Shaping a minibinder against a RimJ/RimL N-acetyltransferase

The target is a protein N-acetyltransferase of the RimJ/RimL family, from Streptosporangium. The site combines helix and strand edges with several loops, one largely hydrophobic and another rich in acidic residues.

Target sequence: MALLTTARLTVRDWSPDDATEALTVYGAPEVTRWLSPAMTQINDEQAMRTTLESWLGLRDALIPPLGRWAIVRTSDQQVVGGLSLRYLPPDEEDIEIGWQLAPGAWGNGYATEAARALAGWAFSIGAHELVAVVRVNNERGAGTAKRIGMQWVGETDKYYETHLNVYRLWPSDLTAAEAADTLKL

Starting binder, 63 residues: PPRRGETPSARRLRIARRELYRRLVNAERAGMPGPELKRYGIELRQRFIDDFLRVRAEDARAA

Co-folded model of the target and the binder:
Amino acid sequence: MALLTTARLTVRDWSPDDATEALTVYGAPEVTRWLSPAMTQINDEQAMRTTLESWLGLRDALIPPLGRWAIVRTSDQQVVGGLSLRYLPPDEEDIEIGWQLAPGAWGNGYATEAARALAGWAFSIGAHELVAVVRVNNERGAGTAKRIGMQWVGETDKYYETHLNVYRLWPSDLTAAEAADTLKL
Amino acid sequence: PPRRGETPSARRLRIARRELYRRLVNAERAGMPGPELKRYGIELRQRFIDDFLRVRAEDARAA
């Protein structure tokens, strides 16, 4: 079931039948090297299917805005990535927005487009702010966070027992970023 | 901890959402299969919804 749509993308629930396409994201070392220790590379279709079944098992029980979704390109219905809204451990006080794209989908602005839409939805149903955490050397991830409109707020060792850059997003940041994009026409 | 401007009911919902999440994620990490996780989650969510509605009704009577 689709959660939302953008100009080029559909954000929808995962299906176990997405396993082959999901592996282009979560089986790619270029993606998963930046997700450890929160998530490790998934190496085969059955493991990916089992993971997707677990994500679906949680779906109906999690209270919005928490969840995990597929990013689907509307023109050809290809899965190009994934999105998530999950609590940051260990305190479970902040909601983390996460995004991943298959390497073949990079360079098209898809992560920014999808993440802005998801953030807007989360704010519309009561989220007050969102957090992204990015490994210090992950320049692609940091660039996407900035293009979404997130504000860098420092570094920390608090989350995942890893040293991370911290980005925050408030509703006004999202409105400002959308206005700036419009003026570049 | 309480947040600025947060009502007692909103605080209770936030706490319930966090606790439900922790229990579900712990079961997932322990290897509970997806279909079982769904059944477990439905049961937990119903329990939290029932508790939330009871507390909200009590707050309304006290006001």

The binder has an N-terminal loop and two helices. Residues named here with numbers of 54 or higher belong to the target, and the rest to the binder. Each round modifies the best design so far, called the reference. All structures and binding outcomes here come from computation, and none has been measured.

If E28D is introduced in round 1, binding is predicted to weaken. Glu28, in the first helix, only brushes the target's Ser54, Trp55 and Leu58. The shorter aspartate hydrogen-bonds to Ser54, but the binder's Tyr21 loses touch with Arg86. A new hydrogen bond evidently does not guarantee a gain.

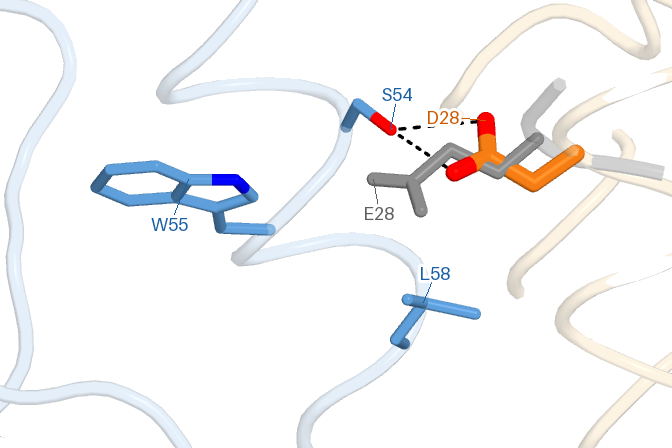
E28D beside the target's Ser54, Trp55 and Leu58, with the old side chain gray, the new one orange and target residues blue. The close-ups each come from a single predicted structure, whose polar contacts are dashed; the description keeps to bonds found in a majority of the models.

Once Y21D, E28P and K38D are made in round 2, the binder is expected to grip far more loosely than the reference. The variant cannot be placed reliably, so explanations are guesses. Aspartate removes a ring that rested on the target's Leu66, Arg86, Tyr87 and Glu92, proline may disrupt the first helix, and position 38 reverses its charge beside Gly57.

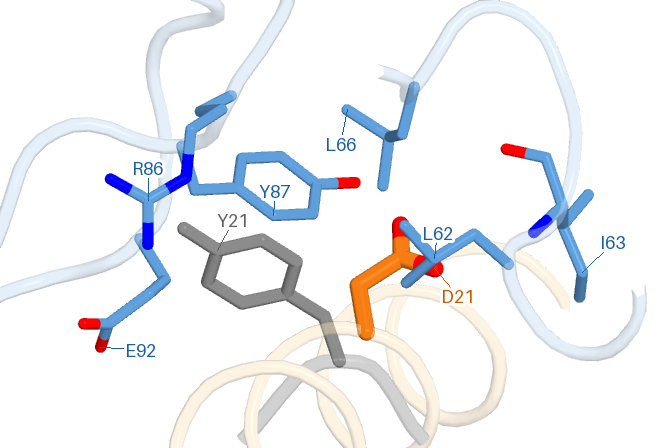
Y21D laid onto the earlier pose, near the target's Leu66, Arg86, Tyr87 and Glu92.

According to the model, round 3's R17K, E28M and L37Q decrease binding. Lys17 still lies against the target's Ile63 and Tyr87 but lacks arginine's hydrogen bonds to Tyr87 and the Pro64 backbone. Gln37 gives up leucine's packing on Ser54, Gly57 and Leu58, and Met28 finds no lasting partner. The pose also moves, and no single substitution can be blamed.

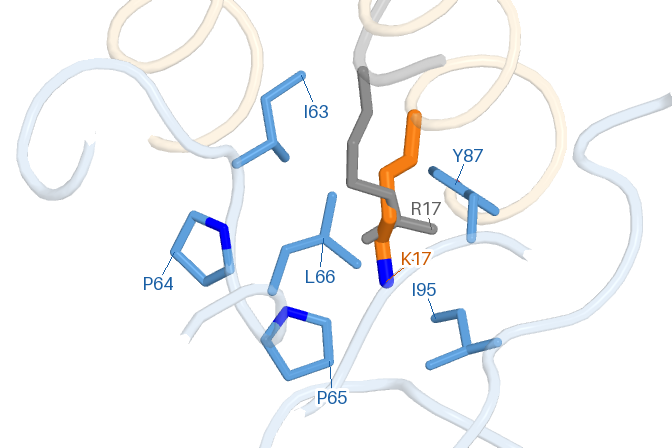
R17K with the target's Ile63, Pro64, Pro65 and Tyr87.

For R22F in round 4, the prediction is that binding goes down. Arg22, in the first helix, forms a salt bridge with the target's Glu92 and hydrogen-bonds to the Asp91 backbone. Phenylalanine can do neither and settles against Tyr87, while the binder's Arg18 and Tyr21 come off Glu92. This acidic loop appears to prefer a positive partner.

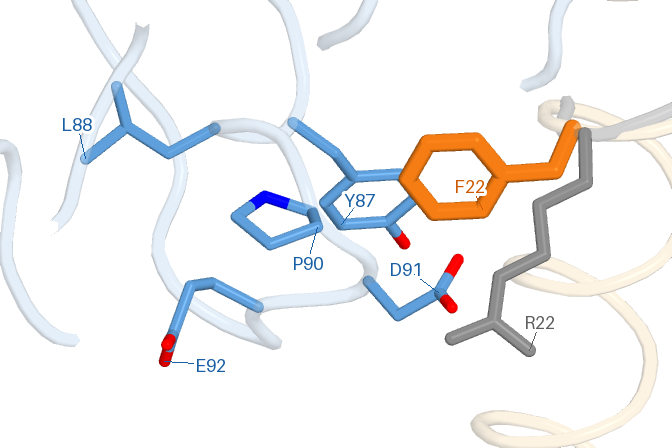
R22F with the target's Tyr87, Asp91 and Glu92.

Round 5 brings R17M and R18K, and the computed verdict is neutral for binding. Met17 loses arginine's hydrogen bonds and keeps only the packing on the target's Ile63. Lys18 stays against Tyr87 and Glu92 and adds a salt bridge to Glu93, while the binder's Lys38 pairs with Asp60. Gains may offset losses, so Arg17 is not indispensable in this setting.

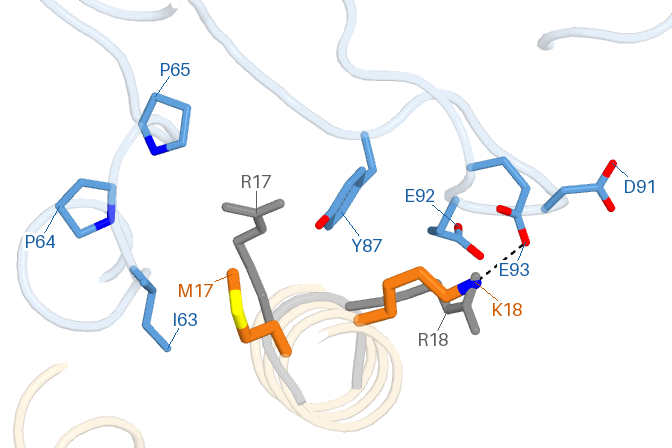
R17M and R18K with the target's Ile63, Tyr87, Glu92 and Glu93.

With P2R and N26R in round 6, predicted binding strength is higher than for the reference. Pro2 had no stable partner, whereas Arg2 reaches from the binder's loop to form salt bridges with the target's Asp94 and Glu129, despite the like charge of nearby Arg168. The binder's Leu13 also meets Ile63. Position 26 stays clear of the target, making Arg2 the likelier contributor, though it is not tested alone. Both substitutions enter the reference.

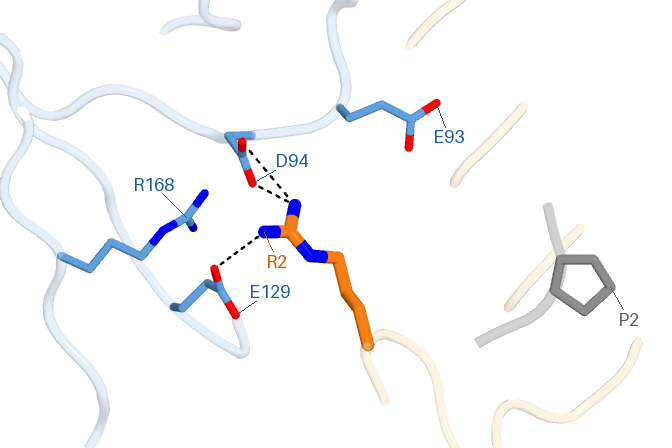
P2R, with the old binder laid onto the new pose, near the target's Asp94, Glu129 and Arg168.

If K38I is introduced in round 7, modelled binding improves, and the substitution is kept. Lys38, in the second helix, lay against the target's Gly57. Isoleucine packs against Leu58 and Ala61, a sensible hydrophobic match. The binder also repositions, with Arg3 taking over Asp94 from Arg2 and pairing with Glu129 too, so the benefit may not be purely local.

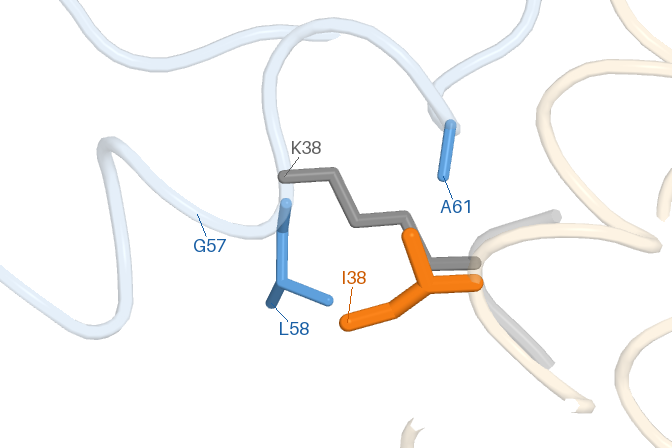
K38I, with the old binder laid onto the new pose, beside the target's Gly57, Leu58 and Ala61.

Once P1S and A10I are made in round 8, the predicted grip is much looser. No trustworthy pose emerges. Pro1 had no regular contact, while Ala10, in the first helix, just grazed the target's His128. A bulky, branched isoleucine may not fit there, but that remains an inference.

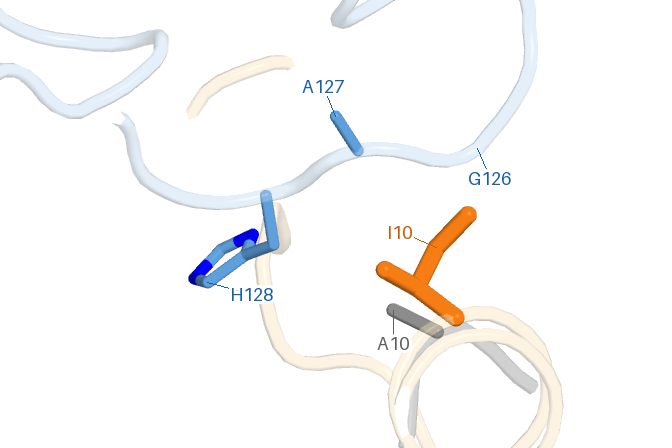
A10I laid onto the earlier pose, near the target's Gly126, Ala127 and His128.

According to the model, E19A, L24F and D51E in round 9 increase binding, and all three are carried forward. Leu24 lightly touched the target's Ala61, and Phe24 skims Leu58 as well. Positions 19 and 51 have no persistent target contact before or after. These contacts do little to explain the gain, although alanine and glutamate both favor helices more than the residues they replace.

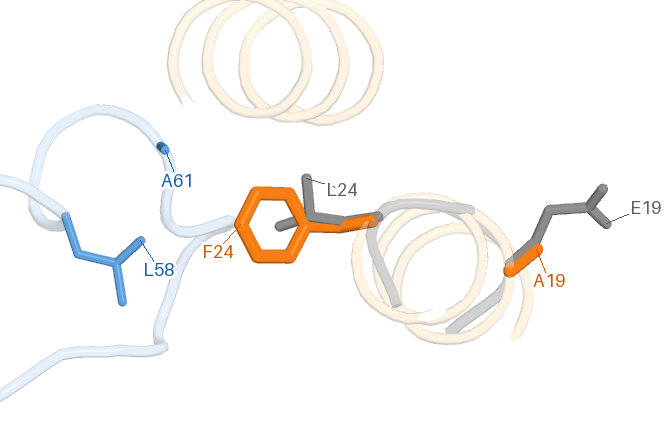
L24F and E19A, with the target's Leu58 and Ala61.

The call for I38K and I42V in round 10 is that predicted binding stays flat, so the reference is retained. Lys38 exchanges packing on the target's Leu58 for a hydrogen bond to the Gly57 backbone. Val42 covers Asp60 and Ala61 as isoleucine did. In this background, the hydrophobic residue at 38 is replaceable, which tempers the lesson of round 7.

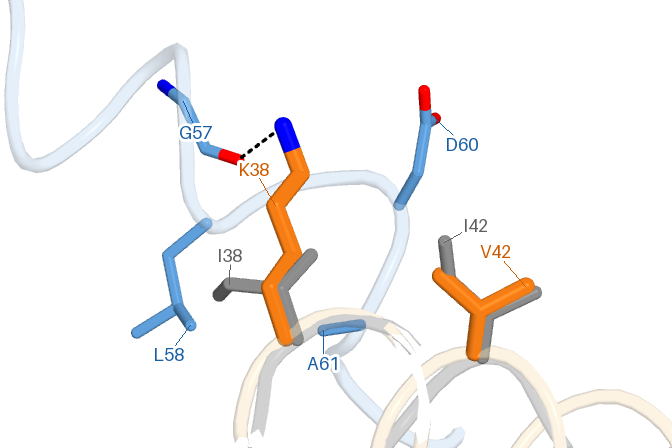
I38K and I42V with the target's Gly57, Leu58, Asp60 and Ala61.

Round 11 tests L44Q, which the model judges neutral for binding. Leucine and glutamine alike make only glancing contact with the target's Ile63 from the second helix, so polarity probably matters little here. Leu44 stays.

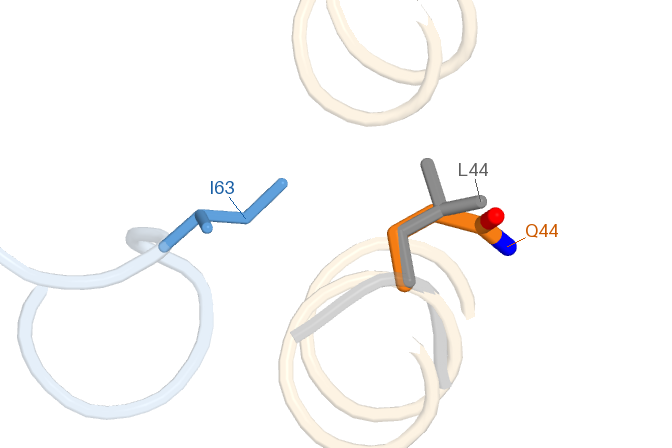
L44Q beside the target's Ile63.

With R17L, R18Y and R22K in round 12, computed binding strength falls far below the reference. Arg18 had been hydrogen-bonding to the target's Tyr87 and the Asp91 and Glu92 backbones, and forming a salt bridge with Glu93. Tyrosine merely skirts this region. Leu17 packs on Ile63 and Pro65 but loses Pro64, Tyr87 and Ile95. Lys22 preserves arginine's interactions, which directs suspicion toward the other two positions.

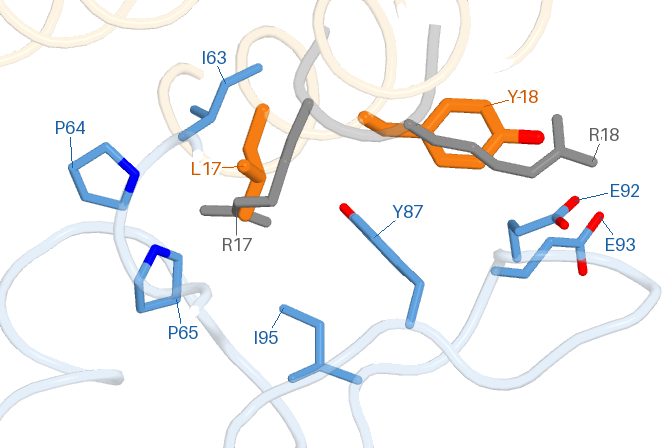
R17L and R18Y with the target's Pro64, Tyr87, Glu92 and Glu93.

If R3F, G41S and R45N are introduced in round 13, binding is expected to weaken sharply. Phe3 contacts the target's Glu129 but forfeits arginine's salt bridges to Glu93, Asp94 and Glu129, and Arg2 only partly fills in. Asn45 hydrogen-bonds to the Asp60 and Leu62 backbones but no longer packs on Leu62 or Pro64. Ser41, like glycine, hardly meets Ala61. Lost charge pairing and lost packing could both contribute.

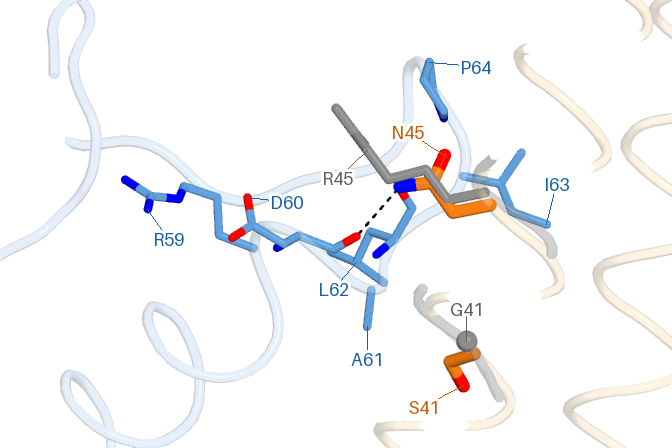
R45N and G41S with the target's Asp60, Ala61, Leu62 and Pro64.

Once I42M and R45H are made in round 14, the modelled grip is about as tight as before, and neither is adopted. His45 keeps the hydrogen bond to the target's Leu62 backbone and the packing on Pro64. Met42 holds Asp60 but leaves Ala61, while the binder's Leu44 and Phe52 gain packing on Ile63 and Gly126, respectively. Position 45 apparently can work without arginine.

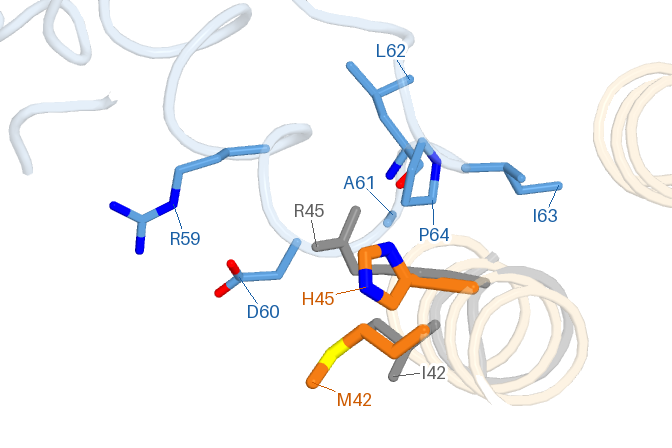
I42M and R45H with the target's Asp60, Ala61, Leu62 and Pro64.

According to the model, R4V in round 15 leaves binding essentially unaffected, and the reference stands. Valine loses arginine's hydrogen bond to the target's Gln151 and its packing on Trp170, but the binder's backbone still bonds to His128. The side chain seems to add little.

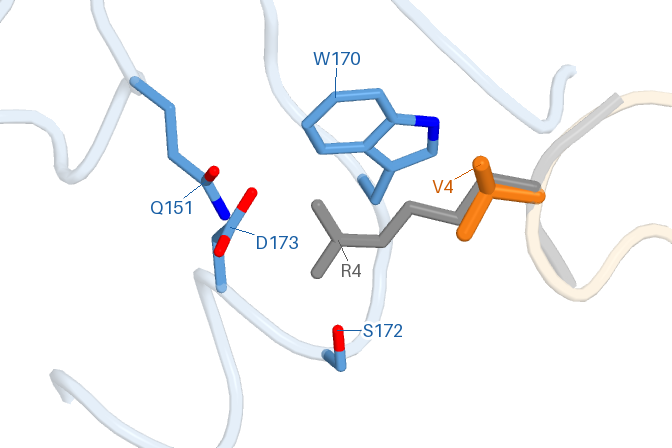
R4V near the target's Gln151 and Trp170.

For R4N, R17K and R18Q in round 16, the prediction is a steep drop in binding. Asn4 keeps the target's His128 and Trp170 but loses Gln151, a loss that valine tolerated. Lys17 retains its packing without the Pro64 hydrogen bond. Uncharged Gln18 loses Asp91 and the Glu93 salt bridge, and the binder's Arg3 and Arg22 lose their bridges to Glu93 and Glu92, respectively. As in round 12, a weakened hold on the acidic loop is a plausible cause.

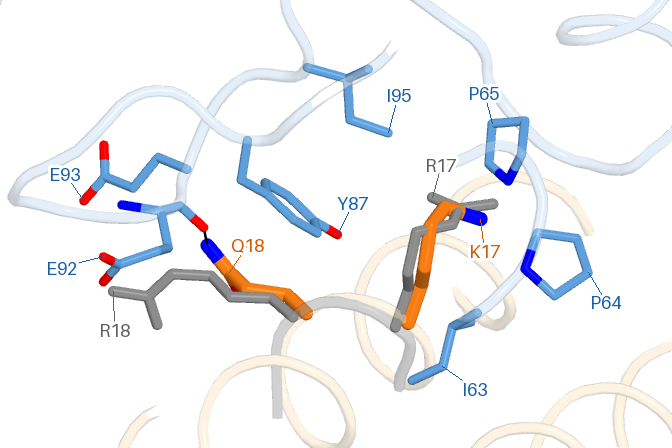
R17K and R18Q with the target's Pro64, Tyr87, Glu92 and Glu93.

The best design overall comes from round 9 and carries P2R, E19A, L24F, N26R, K38I and D51E. It is predicted to bind far better than the starting binder, with a confidently modelled interface.

Final binder: PRRRGETPSARRLRIARRALYRRFVRAERAGMPGPELIRYGIELRQRFIDEFLRVRAEDARAA

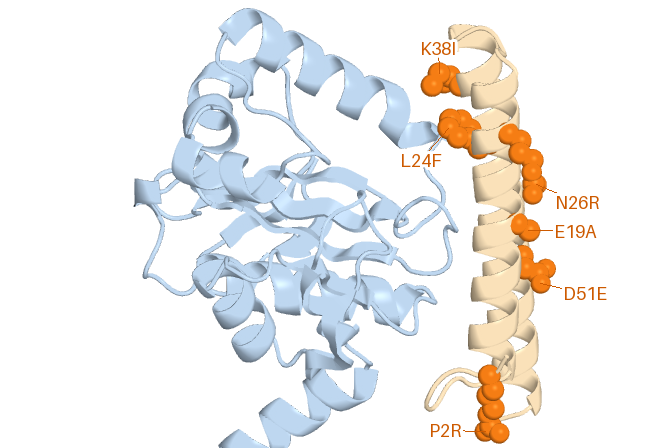
The final complex, with the target pale blue, the binder pale orange and side chains that differ from the start as orange spheres.

The predictions favor a binder that presents positive charge to the target's Asp91 to Asp94 loop and Glu129, using arginines at positions 3, 18 and 22. Lysine can serve at 18 alongside Met17, and it reproduces the contacts at 22. Beside this region, Tyr21 rests on Leu66 and Tyr87, Arg17 combines packing with a hydrogen bond to the Pro64 backbone, and a small Ala10 sits against His128.

Along the second helix, the predictions favor nonpolar coverage: Ile38 on the target's Leu58, Ile42 on Ala61, Phe48 and Ile49 around Pro64, and Phe52 on Ile125, although the last three are never varied. Position 45 suits arginine or histidine, both of which bond to the Leu62 backbone while covering Pro64. Positions 4 and 44 look permissive. The changes to avoid are phenylalanine at 22 and aspartate at 28. On the less certain evidence of combined substitutions, the predictions also disfavor removing the charge at 3 or 18, aspartate at 21, proline at 28 and extra bulk at 10.